The starting design was a 66-residue minibinder with two helices laid against a largely helical face of the ribonuclease VapC from Gammaproteobacteria. All structures and binding outcomes here were computed, not measured.

Target: MLDTNIVSYFFRKNETVLAKLNAISLENLCISSITAAELIYGAEKRKNAKLSEMVALFLASMEIYDWNYVVAQRYGKLRAELEKSGNVMGNLDLMIAAHALSQNCILVTNDNAFQMIQNLNIENWTLMK

Starting design: SEKEELIQRLEALIESLEREYKETKAKLAAAGGGDDEEVRRLREEIIFLAYVTRFFRRFLNRLKAA

The two are predicted to dock like this:
């Protein structure tokens, strides 16, 4: 599952992320509907017809998992647990993390904050290789 | 159909990206060698266009095979 920052690097010309996306089979790529919402918002702000078409076709190539009630239940438990231990994470990031856990997906991110989440498998495609 | 529309949109986007790729390569050739900011930007753009075009062509090929 690609986080919002990793998807943004596709459009910001990060060569390492572009290479990784081309090396992975398309059927193994997925995103949360939360990430899709952020990408659509970014495209709407830019008001660039070509960018909007690229975003739409990129999303059409992806398996997009709906952030649903099952994910909400995991999110609530995860958030309460992190707050009890005094840890702080952005709400959207935590929603995406709960979604990756719920789907048993590897979360692809460049944010080390996700390492605090138990049992979350993480890859960082902005690193070489 | 929805799939056919998607194929047509992809073909149009890929053609546009390939056209930009050729134009950007021509600009780089005309700019001459060096290390200035415009030359670096053109090289970065060429790499981006190559990878993005390949990505969308992989998606197009999957749709046509399905």
């Amino acid at each position: 599952m690609l986080d919002t920052n990793i998807v943004s690097y596709f459009f910001r010309k990060n060569e390492t992320v572009l290479a990784k996306l081309n090396a992975i089979s398309l059927e193994n790529l997925c995103i949360s509907s939360i990430t899709a919402a952020e990408l659509i918002y970014g495209a709407e702000k830019r008001k660039n017809a070509k960018l909007s078409e690229m975003v739409a076709l990129f999303l059409a190539s992806m398996e997009i998992y709906d952030w649903n009630y099952v994910v909400a239940q995991r999110y609530g438990k995860l958030r309460a647990e992190l707050e009890k231990s005094g840890n702080v994470m952005g709400n959207l990031d935590l929603m995406i993390a709960a979604h990756a856990l719920s789907q048993n997906c590897i979360l692809v991110t460049n944010d080390n904050a996700f390492q605090m989440i138990q049992n979350l498998n993480i890859e960082n495609w902005t690193l070489m290789k | 159909s929805e799939k056919e529309e998607l194929i047509q949109r992809l073909e149009a986007l890929i053609e546009s990206l390939e056209r930009e790729y050729k134009e950007t390569k021509a600009k780089l050739a005309a700019a001459g060698g060096g290390d200035d900011e415009e030359v670096r930007r053109l090289r970065e753009e060429i790499i981006f266009l190559a990878y993005v075009t390949r990505f969308f062509r992989r998606f197009l090929n999957r749709l046509k095979a399905a």

The binder's first helix ran along target M54, L57 and A60, with salt bridges to target K50 and E53. Its second helix set aromatic side chains against target F10, L18, L26 and F58, and made polar contacts at target K13 and around target N22. Below, residues belong to the binder unless marked as the target's.

The first mutant was L13W/E44Y/F59Y. L13 had rested on target M54 and L57, E44 had grazed target K13, and F59 had covered target A60 and S61. The predicted interaction was weaker than the starting design's. Y59 added a hydrogen bond to the target A60 backbone, and Y44 found no steady partner. W13 spread onto target K50 and E53, and its bulk may have cost S16 its hydrogen bond to target K50.

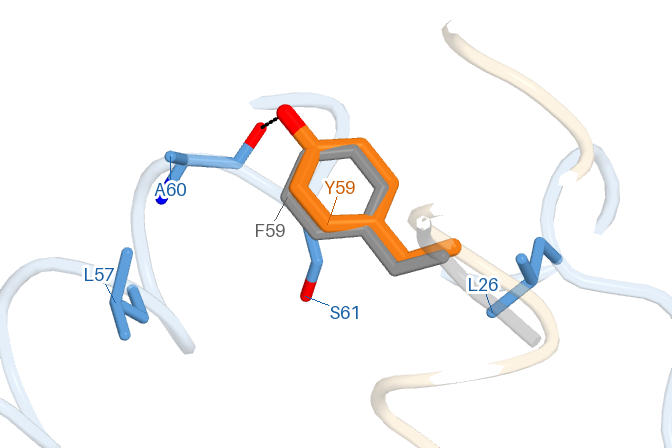
F59Y near target L26, L57, A60 and S61, with the old side chain gray, the new one orange and target residues blue. Here and below, any dashes link polar atoms that lie close in one sampled model; only those that persist from model to model count as bonds in the text.

R58F/R62L replaced two arginines lying against target L26. R58 had hydrogen-bonded to the backbone of target L21, N22 and I24, and R62 to that of target S61. Predicted affinity turned out lower. Both replacements barely reached the target, and neither side chain could donate hydrogen bonds to backbone carbonyls, which probably explained the loss.

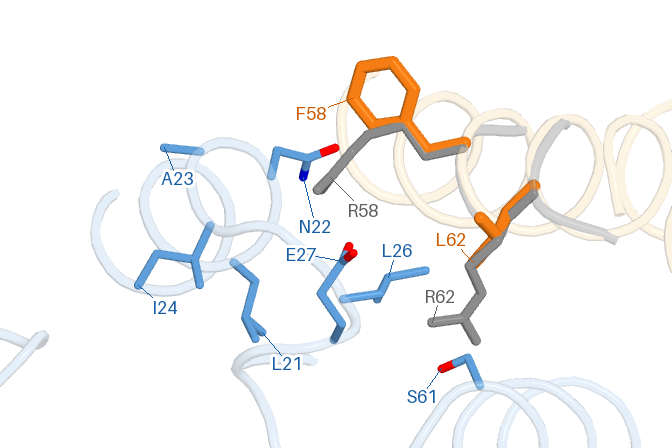
R58F/R62L beside target L21, N22, I24, L26 and S61.

Y51L/F55D changed Y51, which lay on target L18, A19 and N22, and F55, which sat among target F10, L26, F58, S61 and M62. Binding was strongly disfavoured in the model. L51 shifted toward target F10 and L21, D55 kept only target L26, and R58 lost part of its backbone bonding. A carboxylate was probably costly in so nonpolar a hollow.

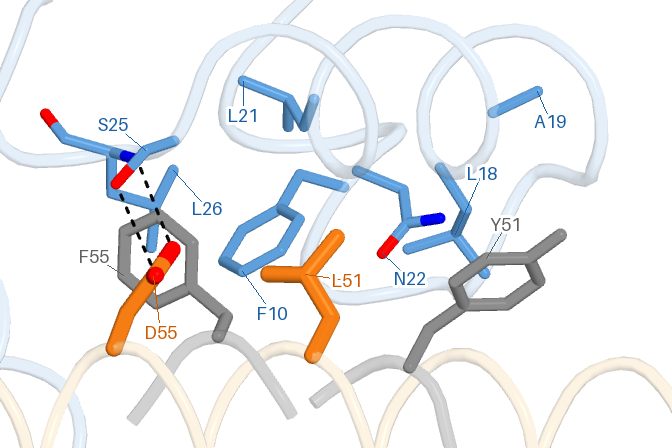
Y51L/F55D among target F10, L18, A19, N22 and L26.

R58N/F59L shortened the arginine that held the target backbone and removed the ring over target A60 and S61. The mutant was predicted to bind less avidly. N58 only brushed target N22, apparently too short to replace arginine, while L59 traded target A60 for target L26.

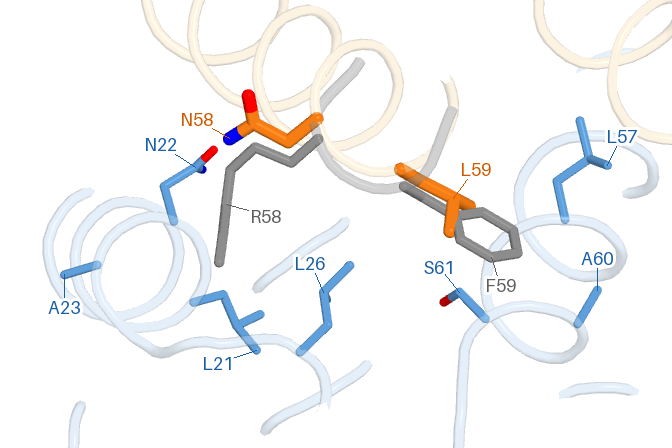
R58N/F59L with target N22, L26, A60 and S61.

In E45D/R54N/F56E, the original residues had supplied a salt bridge to target K13, packing on target N22, and a ring against target M54, L57 and F58, respectively. The computed interaction weakened. D45 kept the bridge and N54 hydrogen-bonded to target N22, but E56 hardly touched the hydrophobic patch, making it the likeliest cause.

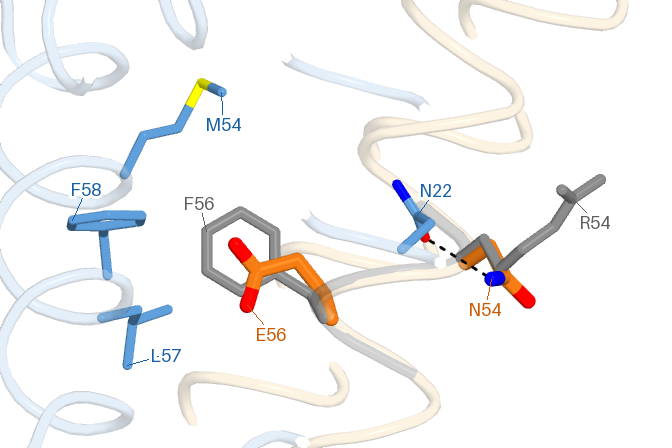
R54N/F56E near target N22, M54, L57 and F58.

F55H/F56Y altered the neighbouring phenylalanines that together covered target F10, L26, M54, L57 and F58. Predicted affinity came out higher, and this became the working design. H55 packed on target F10 and L21 and hydrogen-bonded to target S61. Y56 kept the old packing and added a hydrogen bond to the target M54 backbone. Rings with a polar group seemed to suit this surface, though the two contributions could not be separated.

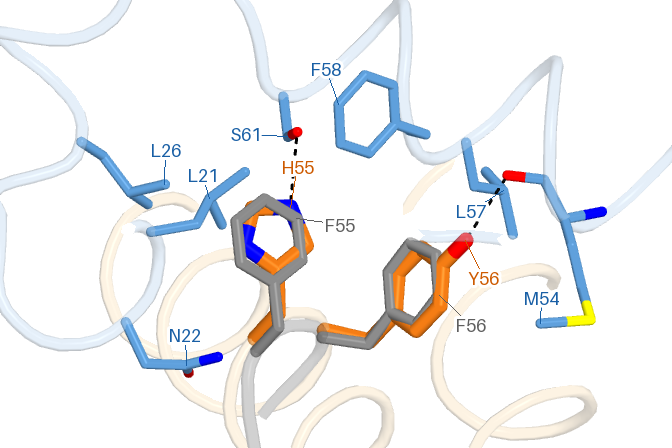
F55H/F56Y against target L21, M54, L57, F58 and S61.

L6N/Y51K/F59L changed L6 and F59, both on target A60, along with Y51 over target L18, A19 and N22. The model strongly disfavoured this interaction relative to the working design. N6 barely made contact, L59 left target A60, K51 moved toward target E15, and H55 lost its bond to target S61. Thinner nonpolar packing at several sites probably added up.

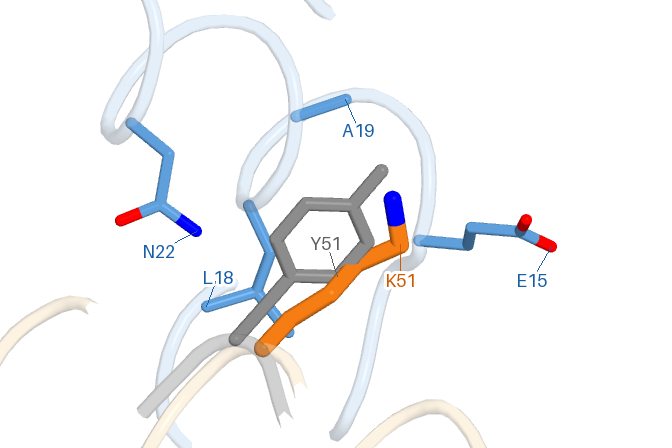
Y51K beside target E15, L18, A19 and N22.

L17W/R58Y/R62F put aromatics in place of L17, which skimmed target K50 and M54, the backbone-binding R58, and R62 on target L26. Binding was expected to be far less avid. No reliable pose emerged, so contacts could not explain the result, although losing R58 again was a plausible contributor.

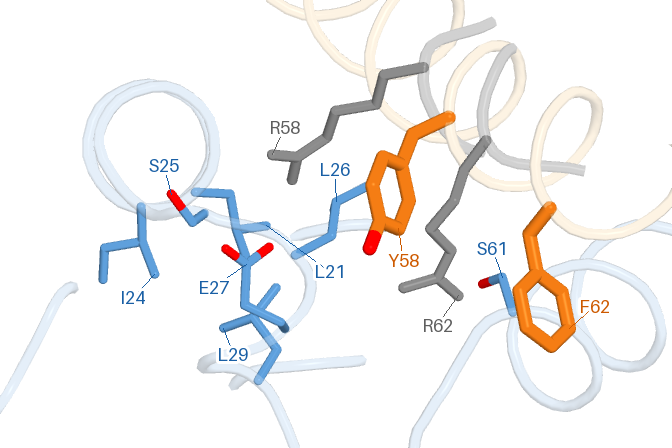
R58Y/R62F near target L21, I24, L26 and S61.

V52A/R54F/A66Q changed V52 on target F10, R54 on target N22, and the terminal A66, which had no steady contact. The predicted interaction grew stronger, and all three mutations entered the working design. F54 still lay on target N22, A52 barely met target F10, and Q66 remained free. F48 exchanged target F11 for target M54, perhaps using room left by the smaller alanine, but the contacts did not clearly explain the gain.

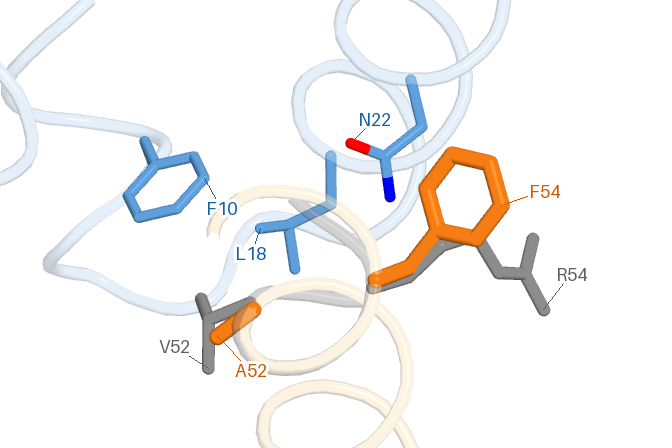
V52A/R54F with target F10, L18 and N22.

L13Q/E44K/E45D involved L13 on target M54 and L57, and two glutamates near target K13, of which E45 formed the salt bridge. Computed affinity was essentially unchanged, and the working design stayed. Q13 retained target L57, K44 leaned on target K13, and D45 preserved the bridge. These positions appeared to have some latitude.

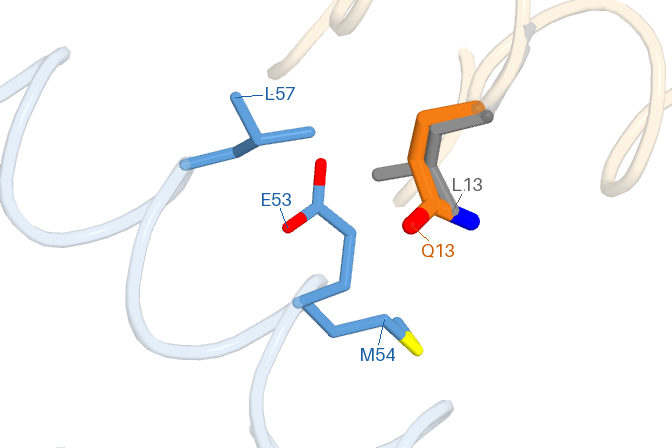
L13Q near target E53, M54 and L57.

Y51L/Y56I removed the tyrosine on target L18, A19 and N22 and the one on target M54, L57 and F58. Predicted binding was heavily disfavoured. The model gave no dependable pose to inspect, but branched aliphatic side chains may have been unable to cover the same surface.

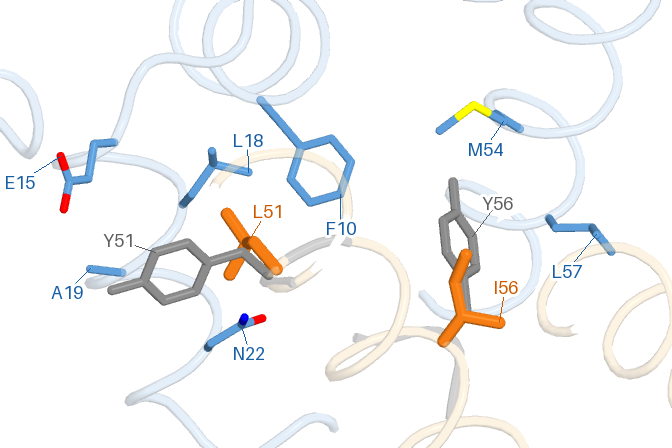
Y51L/Y56I laid onto the earlier pose, with target L18, A19, N22, M54 and L57.

E45Q/Y51M/R62N altered the salt bridge to target K13, the ring over target L18 and A19, and the arginine on target L26. The mutant was expected to bind about as before and was not kept. Q45 hydrogen-bonded to target K13, and N62 barely reached target L26. M51 retained target L18 and A19 and the backbone hydrogen bond with target N22, suggesting that position 51 did not strictly need a ring.

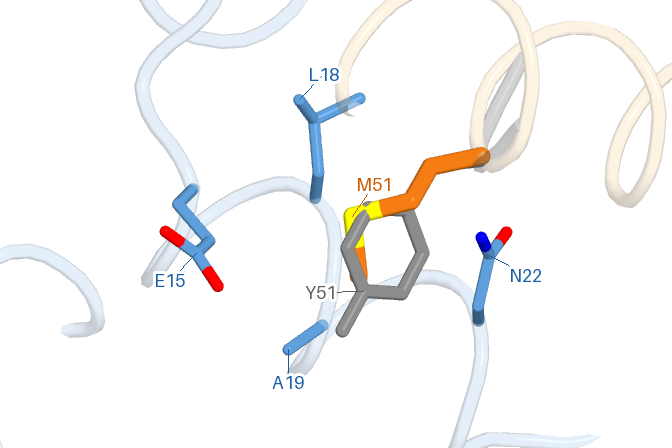
Y51M against target E15, L18, A19 and N22.

L10N/Y51W changed L10, which packed on target L57, and again Y51 over target L18, A19 and N22. The modelled interaction was weaker. Both new residues kept the old partners, so the contacts offered little explanation. A polar asparagine against target L57 was one possible cost.

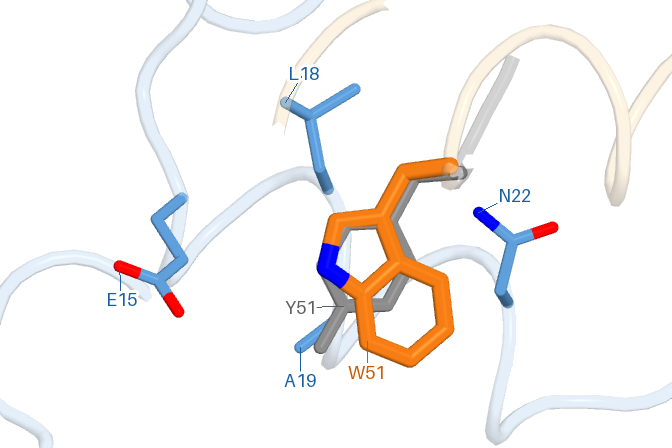
Y51W over target E15, L18, A19 and N22.

A52R/R58L enlarged A52, which barely met target F10, and removed the R58 hydrogen bonds to the target backbone. Predicted affinity fell sharply. The binder adopted a different pose, with L58 among target F10, L26, L57, F58 and S61, and R52 without a steady partner. Either mutation could have unsettled the original arrangement.

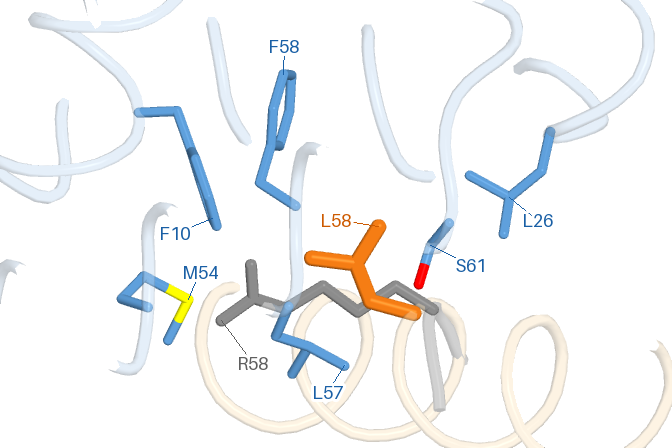
R58L with the old binder laid onto the new pose, near target F10, L26, L57, F58 and S61.

R9D/A52K/F54L changed R9, which paired with target E53 and lay on target L57, together with A52 near target F10 and F54 on target N22. The prediction went strongly against binding, and no pose was trustworthy. Aspartate might have repelled target E53, and lysine, like arginine, might have fitted poorly at position 52.

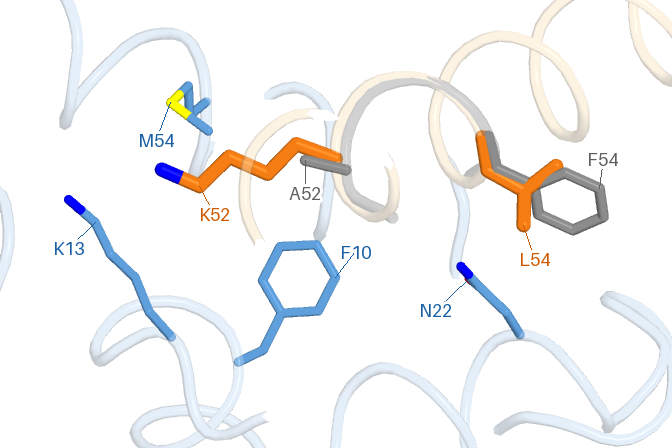
A52K/F54L laid onto the earlier pose, with target F10, K13, N22 and M54.

L13R/F54K/R62L replaced the residues on target M54 and L57, target N22, and target L26, respectively. The mutant was predicted to bind much less avidly. K54 stayed on target N22 and L62 only grazed target L26. R13 kept its packing but brought positive charge close to target K50, a likely penalty, and H55 lost contact with target F10 and F58.

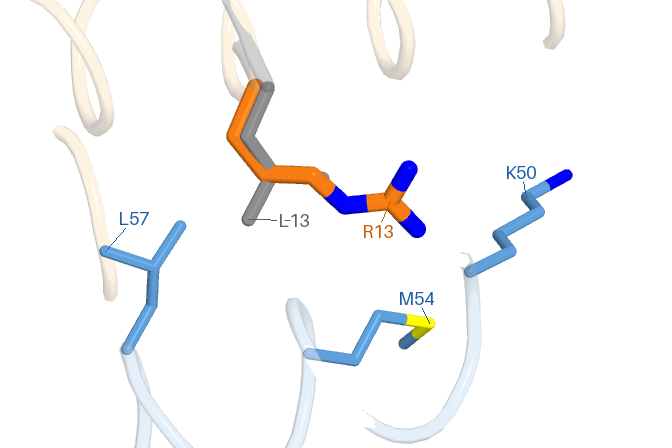
L13R beside target K50, M54 and L57.

R9H/I47D/Y56M altered the salt bridge to target E53, the I47 packing on target E15, and the tyrosine bonded to the target M54 backbone. The computed interaction was far weaker. With no credible pose the cause stayed uncertain, though an acid next to target E15 and the loss of the Y56 ring were both plausible.

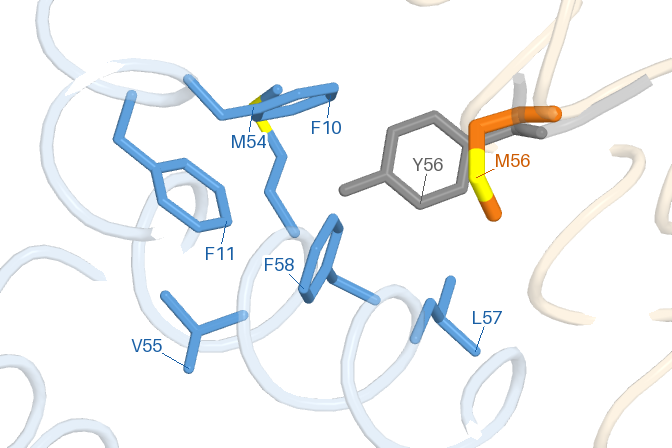
Y56M laid onto the earlier pose, near target F10, M54, L57 and F58.

F48Y/R58H changed F48, nestled among target F10, K13, L18 and M54, and the backbone-binding R58. Predicted affinity was much lower. Y48 kept only target K13 and L18, suggesting that its hydroxyl was poorly accommodated. H58 touched target L26 but made none of the arginine's hydrogen bonds.

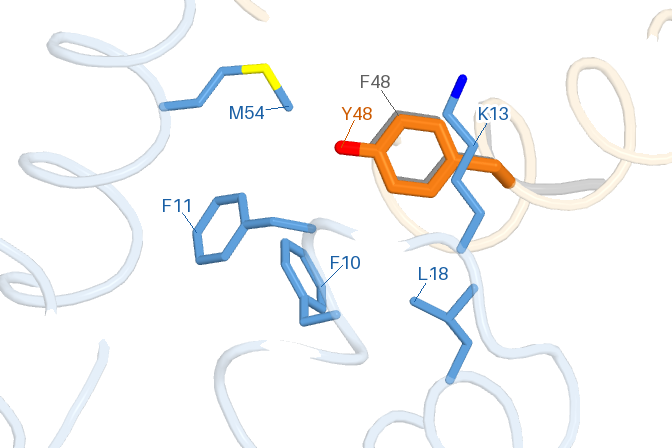
F48Y among target F10, K13, L18 and M54.

Y51H/Y56W exchanged the tyrosines over target L18 and target M54 for other rings. Binding was strongly disfavoured in the prediction. H51 kept most of its contacts, while W56 reached target F10 but lost the bond to the target M54 backbone. S16 and E20 both released target K50, so the larger ring may have displaced the first helix.

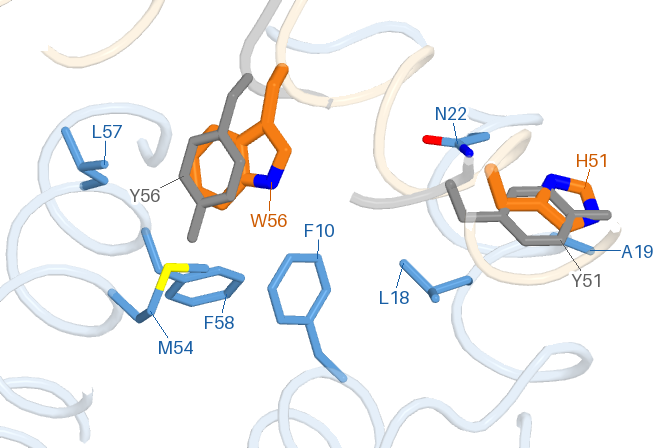
Y51H/Y56W with target F10, L18, N22, M54, L57 and F58.

The best design overall carried V52A/R54F/F55H/F56Y/A66Q. It was predicted to bind far better than the start, with a confidently modelled interface.

Final design: SEKEELIQRLEALIESLEREYKETKAKLAAAGGGDDEEVRRLREEIIFLAYATFHYRRFLNRLKAQ

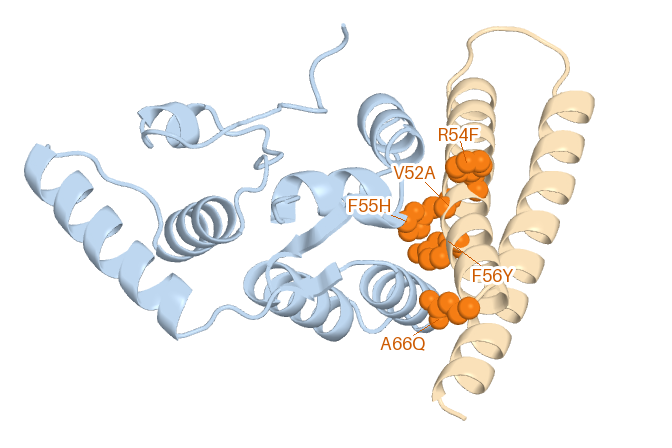
The final complex, with the target pale blue, the binder pale orange and the side chains that differ from the start as orange spheres.

The predictions favoured a ring-rich second helix with well-placed hydrogen bonds. H55 and Y56 together covered target F10, M54, L57 and F58 while bonding to target S61 and the target M54 backbone, flanked by phenylalanines at 48 and 59. Arginine at 58 held the backbone of target L21, N22 and I24, and every mutant lacking it fared worse. Position 51 suited tyrosine or methionine over target L18 and A19, and alanine at 52 was favoured in combination with phenylalanine at 54. Around this core, the best design kept leucines along target L57 and A60, R9 opposite target E53, E20 opposite target K50, and a partner for target K13 at 45, where aspartate or glutamine also served.

The predictions argued against acids at 55 or 56, a larger or non-aromatic side chain at 56, long basic residues at 52, and like charges near target K50, E53 or E15. Because every mutant combined mutations, these single-position preferences remained inferences.